Nanobody swaps against a Streptomyces Greek key protein

The target is the beta/gamma crystallin 'Greek key' domain-containing protein from Streptomyces jumonjinensis.

Target sequence: MFKRFGSRALMAGAAGIALVAGVPGTALADRGDAIAGSGQVVVAVGWEHADFSGAQILFYAYNCVLNHEPQYIGELPEGWNDRLSSVEVTQICDVMLYEHGNQGGSRTRLTAGVRYPNLQGFNDLTSSLKLLRPVN

Starting nanobody, numbered sequentially along the chain: EVQLVESGGGLVQPGGSLRLSCTTSTSIFSFKDVGWYRQAPGKQRELVASIDYLDRTTYADSMKGRFTISRDNARNTVFLEMNNLTTEDTAVYYCNAKRWVSPGETEDYWGQGTQVTVSS

Predicted structure:
């Protein structure tokens, strides 16, 4: 059983363990909030729960299309797979949500400028996304 | 670096109108909201109006019905239309933009201000 309550192997444990790099999380990490994508503009704001509640994620991009190619987020940050349940889409891009990483599985399109207090059948399914020029 | 440039201030008679403009140096989509505050001599700075990334607007109660905030996303510009001005509206008007830092957290940026003077 235990025998190692803290002894000197503990000491090794104490030395090796206590040290830890990675000990403190940021406020972002404390709540599970996250940022996905890169660039200077926010294309969508997402939440863990319906009705814009719980942990929040910001989705950044440079543009909907860069160098004639659609922009993608191939995987969400650690812990955000299958977690997204409400979204406000900013007025820049439509957003395609995908069930699996790398734009795999089922998908649903969210419209620029629209708030989605509930993703309904897509709650807790999203693992990647694609940015699209708005249809309207 | 974020810069906000206000314009459109000036001298106007009571009952007159002015339109203020605030142009952001970075994309307006980097901001959670952009708005207007004002400060008269000897008074605290107060909110006039703000508009957010889904065009939701907030007005101070005394400005409702007289002032209209709007934004032109293609020009990275927010406007404040001010109608039926009175001497009580005399102040320096400041653009404020709240840039996203992280979820639940923003950073304030302020313009240099533009003077509005309502006088006979």
């Amino acid at each position: 059983m235990f025998k190692r309550f803290g002894s000197r192997a503990l000491m090794a444990g104490a030395a090796g363990i206590a040290l830890v790099a990675g000990v403190p999380g940021t406020a972002l990490a404390d709540r599970g909030d996250a940022i996905a994508g890169s660039g200077q503009v926010v294309v969508a704001v997402g939440w863990e729960h319906a009705d814009f509640s719980g942990a929040q994620i910001l989705f950044y991009a440079y543009n909907c299309v860069l160098n004639h190619e659609p922009q993608y987020i191939g995987e969400l940050p650690e812990g955000w797979n299958d977690r997204l349940s409400s979204v406000e889409v900013t007025q820049i891009c439509d957003v395609m949500l995908y069930e699996h990483g790398n734009q795999g599985g089922s998908r649903t399109r969210l419209t620029a400028g629209v708030r989605y207090p509930n993703l309904q059948g897509f709650n807790d399914l999203t693992s990647s996304l694609k940015l699209l020029r708005p249809v309207n | 670096e974020v810069q906000l440039v206000e314009s459109g201030g000036g001298l106007v008679q009571p009952g007159g109108s002015l339109r203020l403009s605030c142009t952001t140096s970075t994309s307006i989509f980097s901001f959670k909201d952009v708005g207007w505050y004002r400060q008269a001599p000897g008074k605290q700075r107060e909110l006039v109006a703000s508009i957010d990334y889904l065009d939701r607007t907030t007005y101070a109660d005394s400005m409702k019905g007289r002032f209209t905030i709007s934004r032109d996303n293609a020009r990275n510009t927010v406007f404040l239309e001010m109608n039926n001005l009175t001497t009580e509206d005399t102040a320096v008007y400041y653009c404020n933009a709240k840039r996203w830092v992280s979820p639940g957290e923003t950073e304030d940026y302020w313009g240099q201000g533009t003077q509005v003077t309502v006088s006979s």

All structures and outcomes here come from computational prediction, and none has been confirmed by experiment.

Round 1 swaps binder Leu54 to His and Arg56 to Ile, both in CDR2. Leu54 rests against target Glu88 and Gly113, while Arg56 forms a salt bridge with Glu88 near the target's like-charged Arg115. Predicted binding is much weaker, and the starting nanobody remains the template. No reliable pose emerges, but losing the salt bridge is a plausible cost.

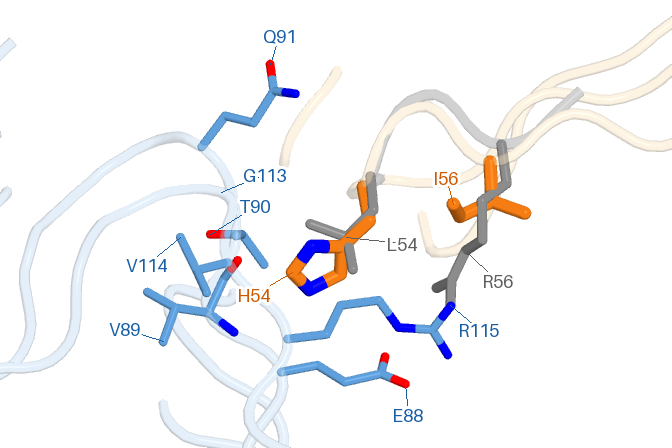
Leu54 to His and Arg56 to Ile near target Glu88 and Arg115, with old side chains gray, new ones orange and target residues blue. Only one of the repeated predictions is pictured each time, with dashes for its possible hydrogen bonds; the description keeps to bonds found in a majority of the models.

Round 2 swaps Leu54 to Ile beside target Glu88, and Ser102 to Leu in CDR3, where the serine grazes target Ile35 and Leu58. The pair is predicted to impair binding severely. Ile54 meets target Glu88 and Arg115, and Leu102 adds no firm contact. The binder shifts and its Tyr53 loses a backbone hydrogen bond to target Gln91, though these changes hardly explain so large a drop.

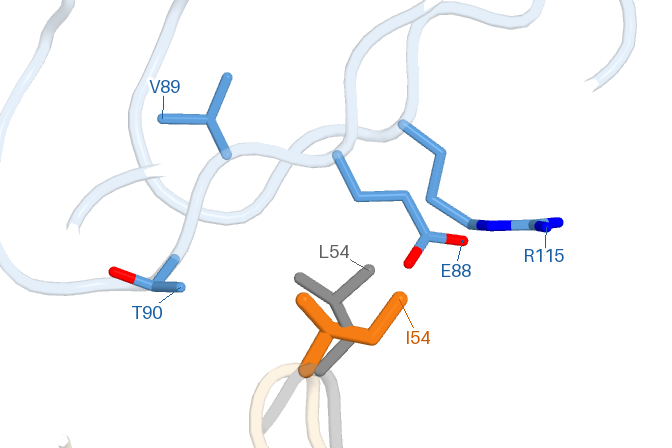
Leu54 to Ile near target Glu88 and Arg115, with the old binder laid onto the new pose.

Round 3 swaps Ser102 to Tyr and Pro103 to Met. Next to the lightly engaged serine, the proline sits against target Asp33, Ile35, Gln56 and Leu58. Predicted binding is far weaker, with no dependable pose. Proline restricts its backbone, so replacing it may loosen CDR3.

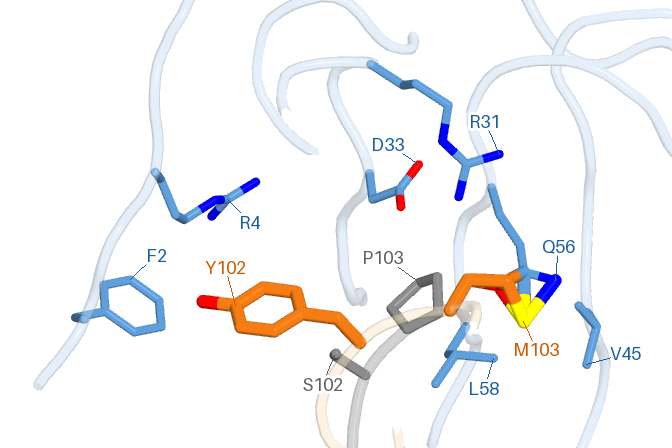
Ser102 to Tyr and Pro103 to Met near target Asp33, Gln56 and Leu58.

Round 4 swaps Ser27 to Leu in CDR1 and Leu54 to Trp. Ser27 brushes target Val41, and Leu54 lies on target Glu88 and Gly113. These swaps are predicted to impair binding greatly. The binder cannot be placed with confidence; tryptophan may be too bulky here, though its effect is not isolated.

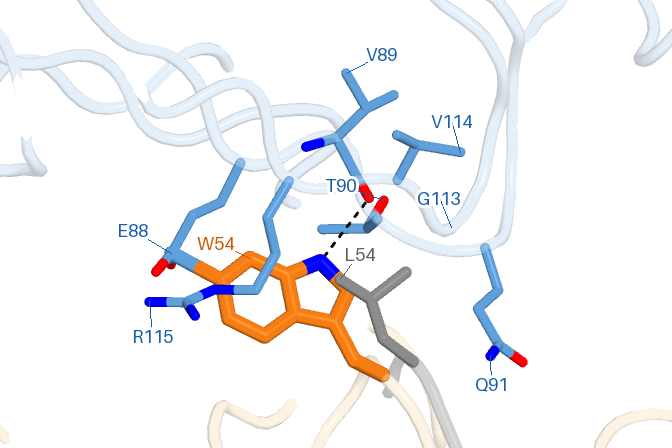
Leu54 to Trp near target Glu88, Gly113 and Arg115.

Round 5 swaps Phe29 to Pro and the salt-bridging Arg56 to Lys. In CDR1, Phe29 nestles against target Val41, Gln91 and Ile92 and shares a backbone hydrogen bond with Val42. Predicted binding is much weaker, and the pose is uncertain. Since lysine keeps the charge, suspicion falls more on proline, which lacks both the aromatic ring and a backbone NH.

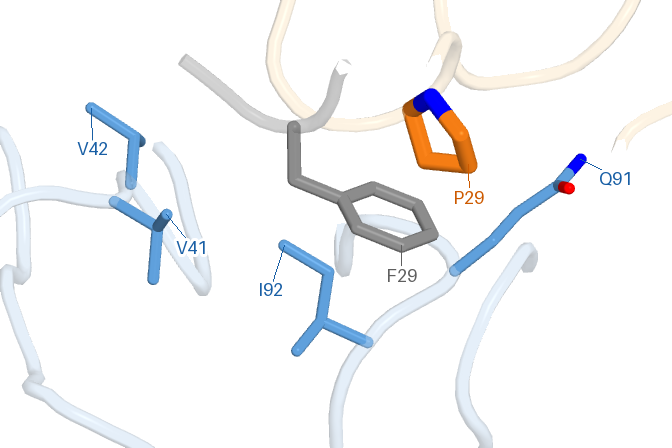
Phe29 to Pro near target Val41, Val42, Gln91 and Ile92.

Round 6 swaps Phe29 to Lys and Pro103 to Ile, replacing the rings that cover target Val41 and Leu58, respectively. The result is far weaker predicted binding. In a shifted pose, Lys29 contacts only target Gln91, hydrogen bonding to its backbone, while Ile103 meets target Asp33, Ala34, Ile35 and Leu58. Lost hydrophobic contact with Val41 and Ile92 probably contributes.

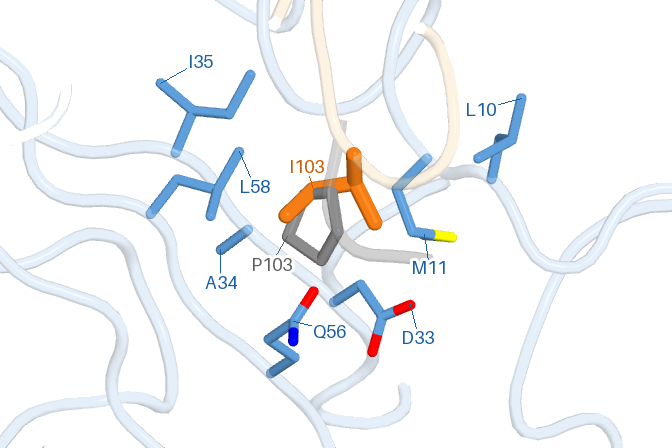
Pro103 to Ile near target Asp33, Ala34, Ile35 and Leu58.

Round 7 swaps Ser27 to Asn and Ser30 to Asp. These CDR1 serines only skim target Val41 and Gln40, respectively. The change is predicted to impair binding sharply. No trustworthy pose results, and the faint original contacts do not explain why.

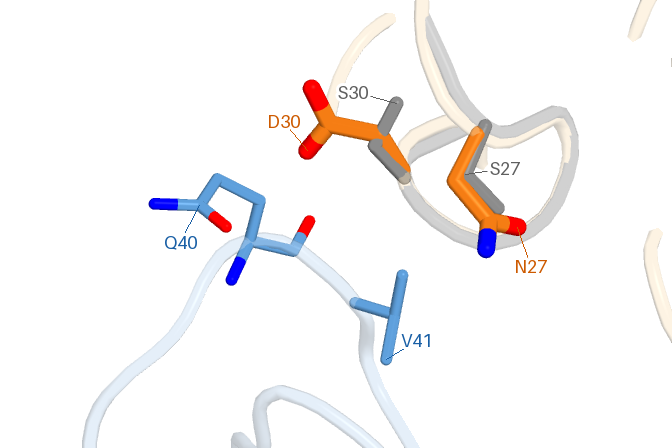
Ser27 to Asn and Ser30 to Asp near target Gln40 and Val41, overlaid on the earlier pose.

Round 8 swaps Pro103 to Ile and Gly104 to Lys. Both old residues engage target Gln56, the proline through packing and the glycine through a backbone hydrogen bond. Predicted binding is much weaker, without a settled pose. Replacing proline and glycine together may alter how CDR3 turns.

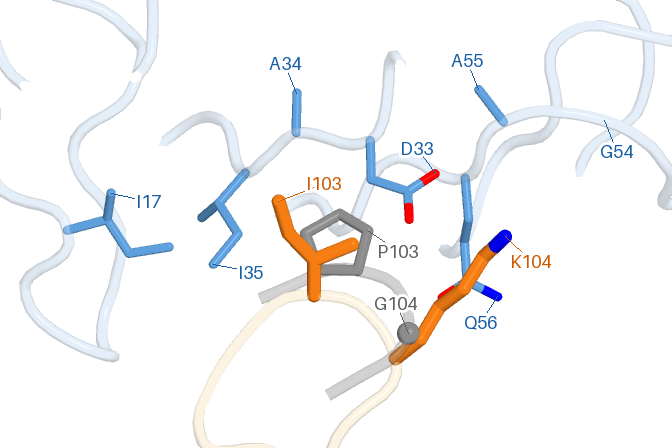
Pro103 to Ile and Gly104 to Lys near target Asp33, Gly54 and Gln56.

Round 9 swaps Leu54 to Ser and Pro103 to Met. The leucine leans on target Glu88 and Gly113, and the proline on the patch around target Leu58. Together they are predicted to impair binding heavily. The pose is unresolved, perhaps because two loops lose their fit at once.

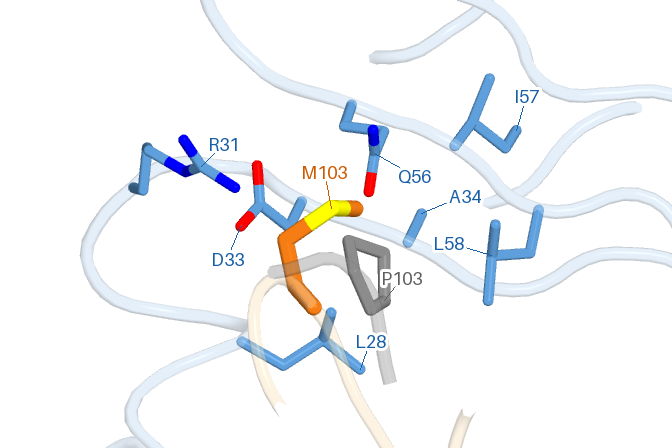
Pro103 to Met near target Asp33, Gln56 and Leu58, overlaid on the earlier pose.

Round 10 swaps Tyr53 to Phe and the lightly engaged Ser102 to Arg. In CDR2, Tyr53 lies against target Val45, Glu88 and Thr90 and hydrogen bonds to Glu88. Predicted binding is far weaker, with no credible placement. Phenylalanine lacks the hydroxyl that can bond to a carboxylate, a likely cost, although the arginine could also be responsible.

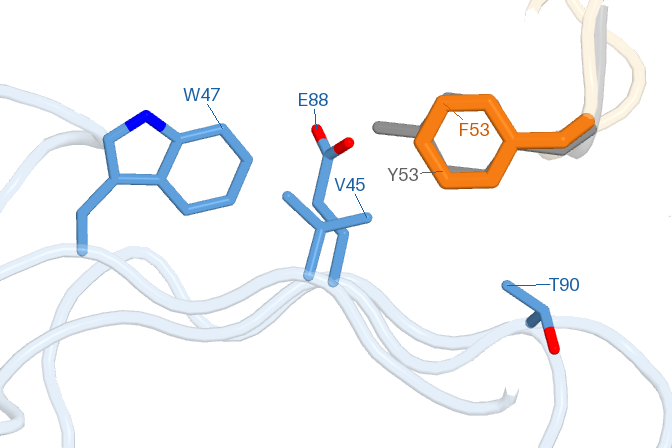
Tyr53 to Phe near target Val45, Glu88 and Thr90, overlaid on the earlier pose.

Round 11 swaps binder Asp33 to Glu in CDR1 and Thr106 to Ser in CDR3. Neither old residue touches the target consistently. The pair is predicted to improve binding, and this design becomes the template. The new residues make no steady contact either, but the pose shifts. Binder Trp100 now presses against target Tyr60, the Val101 backbone hydrogen bonds to that tyrosine, and Ser102 settles onto target Ile35, while Tyr53 loses its backbone bond to target Gln91. The benefit appears indirect, possibly through loop positioning.

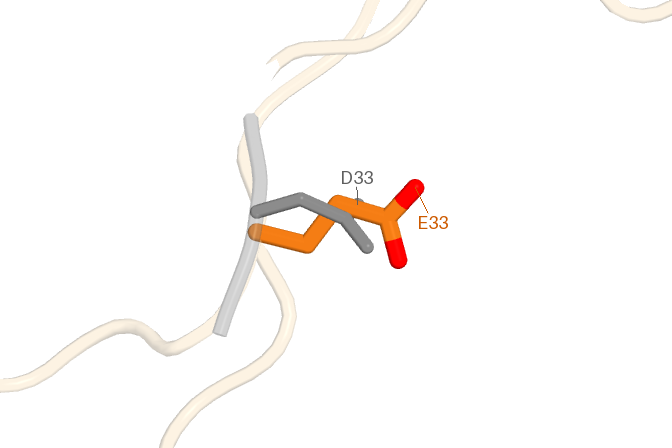
Binder Asp33 to Glu, with no target residue close enough to draw.

Round 12 swaps Phe29 to Leu and Leu54 to Phe. In the template, Phe29 covers target Val41, Gln91 and Ile92, and Leu54 touches target Glu88, Gly113 and Arg115. Predicted binding is weaker. Phe54 additionally reaches target Val89 and Val114, but Leu29 loses target Val41 and the backbone bond to Val42. As the pose moves, binder Asp55, Trp100 and Ser102 lose contacts with target Gln91, Tyr60 and Ile35, respectively. These losses seem to outweigh the added packing.

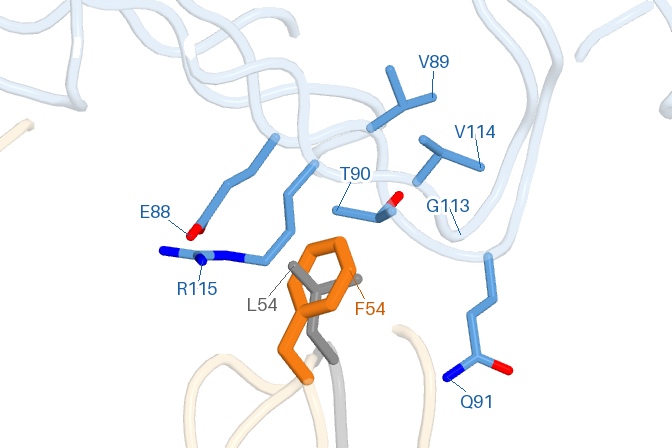
Leu54 to Phe near target Glu88, Val89, Val114 and Arg115.

Round 13 swaps Ser30 to Met and Val101 to Ile. Ser30 grazes target Gln40 and Val41, and Val101 bonds through its backbone to target Tyr60. Predicted binding is essentially unchanged, so the template stays. Met30 rests on Gln40, Ile101 keeps the bond, and binder Ser102 loses its packing against target Ile35. A backbone contact plausibly tolerates a similar side chain.

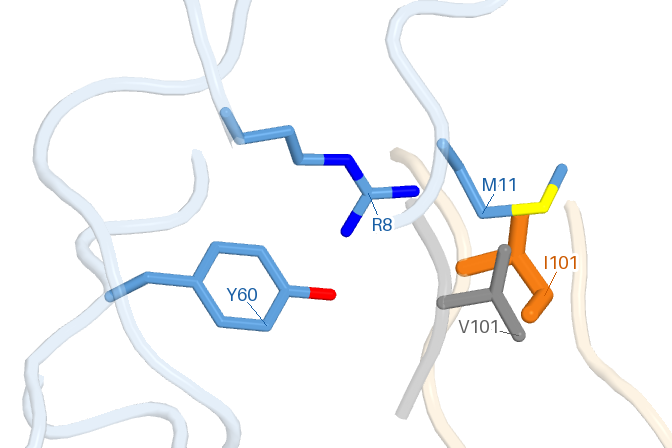
Val101 to Ile near target Arg8, Met11 and Tyr60.

Round 14 swaps Tyr53 to Leu and Trp100 to Tyr. Tyr53 hydrogen bonds to target Glu88, while Trp100 spans target Val42, Val45, Leu58 and Tyr60. This combination is predicted to impair binding severely. No reliable pose is found; the smaller side chains probably cover these largely hydrophobic strands less well.

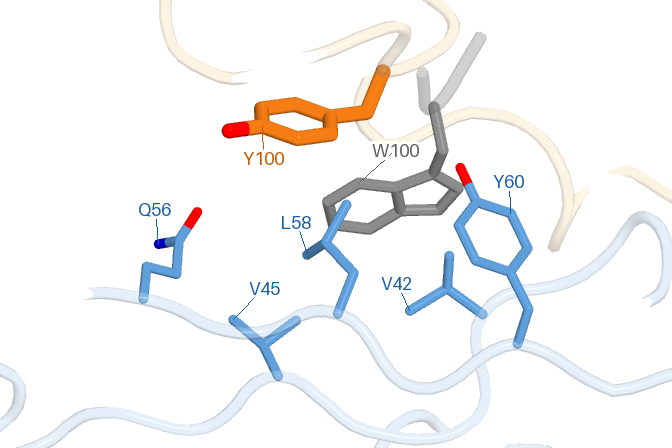
Trp100 to Tyr near target Val42, Val45, Leu58 and Tyr60, overlaid on the earlier pose.

Round 15 swaps Ser30 to Ala and Gly104 to Arg. In the template, Ser30 only brushes target Gln40 and Val41, and Gly104 only brushes target Gln56. Predicted binding is stronger, and both swaps enter the template. Ala30 stays peripheral. Arg104 forms a salt bridge with target Asp33, hydrogen bonds to the backbone of target Gly54, and lies along target Gln56 and Arg31, despite the latter's like charge. Binder Pro103 gains target Ile57, while the contacts gained in round 11 lapse. The arginine's polar network is the likelier cause, though neither swap is tested alone.

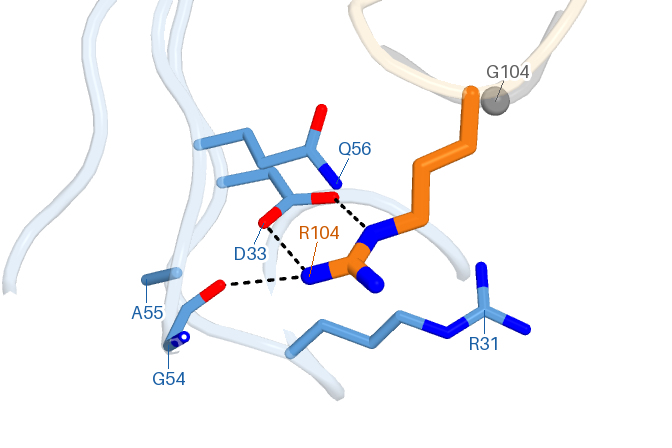
Gly104 to Arg near target Arg31, Asp33, Gly54 and Gln56.

Round 16 swaps Ala30 to Ile and Pro103 to Leu. Ala30 skims target Gln40 and Val41, while Pro103 fits against target Leu28, Asp33, Gln56, Ile57 and Leu58. Much weaker predicted binding follows. Ile30 makes firmer contact with Gln40, but Leu103 keeps only Ile57 and Leu58, suggesting that the compact ring fits better than a larger hydrophobic group.

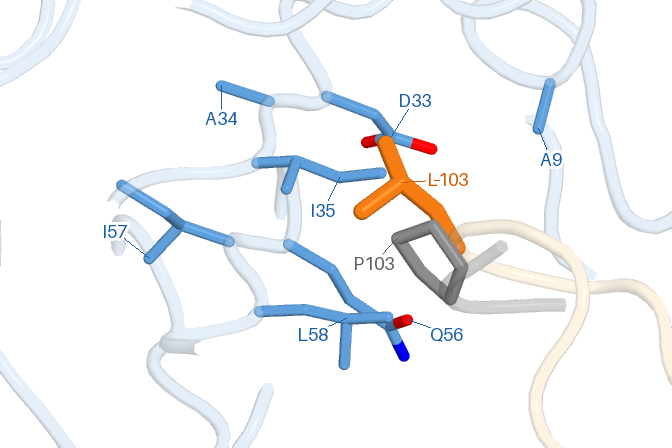
Pro103 to Leu near target Gln56, Ile57 and Leu58, with the old binder laid onto the new pose.

Round 17 swaps Tyr53 to Asn and Pro103 to Leu. The tyrosine covers target Val45, Glu88 and Thr90, and the proline occupies the patch around target Leu58. The swaps are predicted to impair binding greatly, leaving the pose in doubt. Asparagine is polar but probably too short to stand in for tyrosine, and the proline's loss may add to the damage.

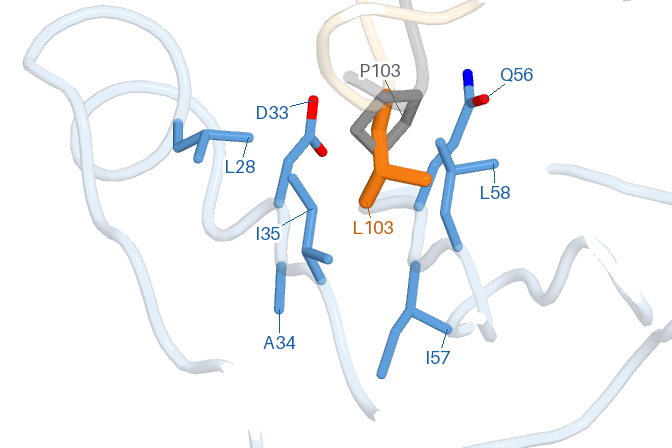
Pro103 to Leu near target Leu28, Asp33 and Leu58, overlaid on the earlier pose.

Round 18 swaps Tyr53 to Trp and Ser102 to Arg. Tyr53 holds its hydrogen bond to target Glu88, and Ser102 lightly touches target Leu28, Ile35 and Leu58. Predicted binding is far weaker. In a shifted pose, Trp53 retains only target Thr90, while Arg102 meets target Ile35 and Pro103 gains target Ala34. These gains apparently cannot replace the tyrosine's hold on Val45 and Glu88.

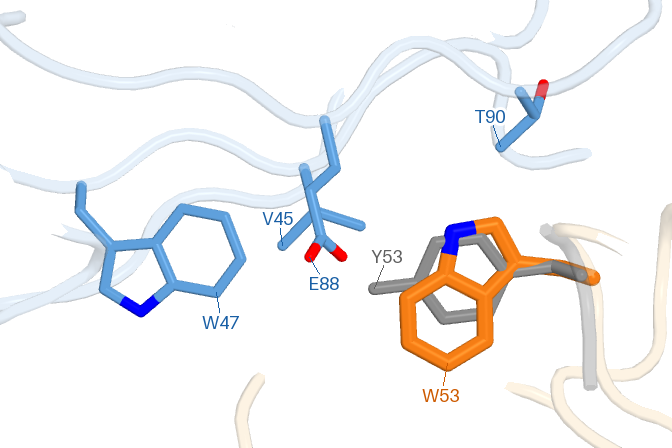
Tyr53 to Trp near target Val45, Trp47, Glu88 and Thr90.

The best design is the template from round 15, carrying Asp33 to Glu, Thr106 to Ser, Ser30 to Ala and Gly104 to Arg. Its predicted binding is much stronger than that of the starting nanobody, and its interface is modelled with confidence.

Final sequence: EVQLVESGGGLVQPGGSLRLSCTTSTSIFAFKEVGWYRQAPGKQRELVASIDYLDRTTYADSMKGRFTISRDNARNTVFLEMNNLTTEDTAVYYCNAKRWVSPRESEDYWGQGTQVTVSS

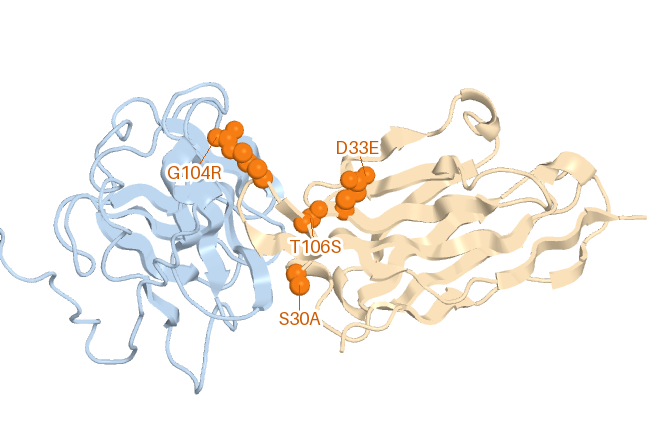
The whole final complex, with the target pale blue, the binder pale orange and side chains that differ from the start as orange spheres.

Because every round pairs two swaps, preferences at single positions remain inferences. The predictions favor aromatic side chains over the target's strands: Phe29 on target Val41 and Ile92, Trp100 on target Val42, Val45 and Leu58, and Tyr53 with a hydrogen bond to target Glu88. They also favor a medium-sized leucine at binder position 54 and a compact proline at 103. Around this core they favor polar partners, with binder Arg56 and Arg104 pairing with target Glu88 and Asp33, and binder Asp55 and framework Asn73 hydrogen bonding to target Gln91.

The predictions leave room for conservative changes at binder positions 33, 101 and 106, and for alanine or methionine at 30, although even peripheral swaps can be costly, as with Asn27 and Asp30 together. They argue against replacing Phe29, Tyr53, Leu54, Arg56, Trp100 or Pro103, since every pair that alters one of them gives weaker predicted binding, even when the new side chain is similar or reaches more of the target.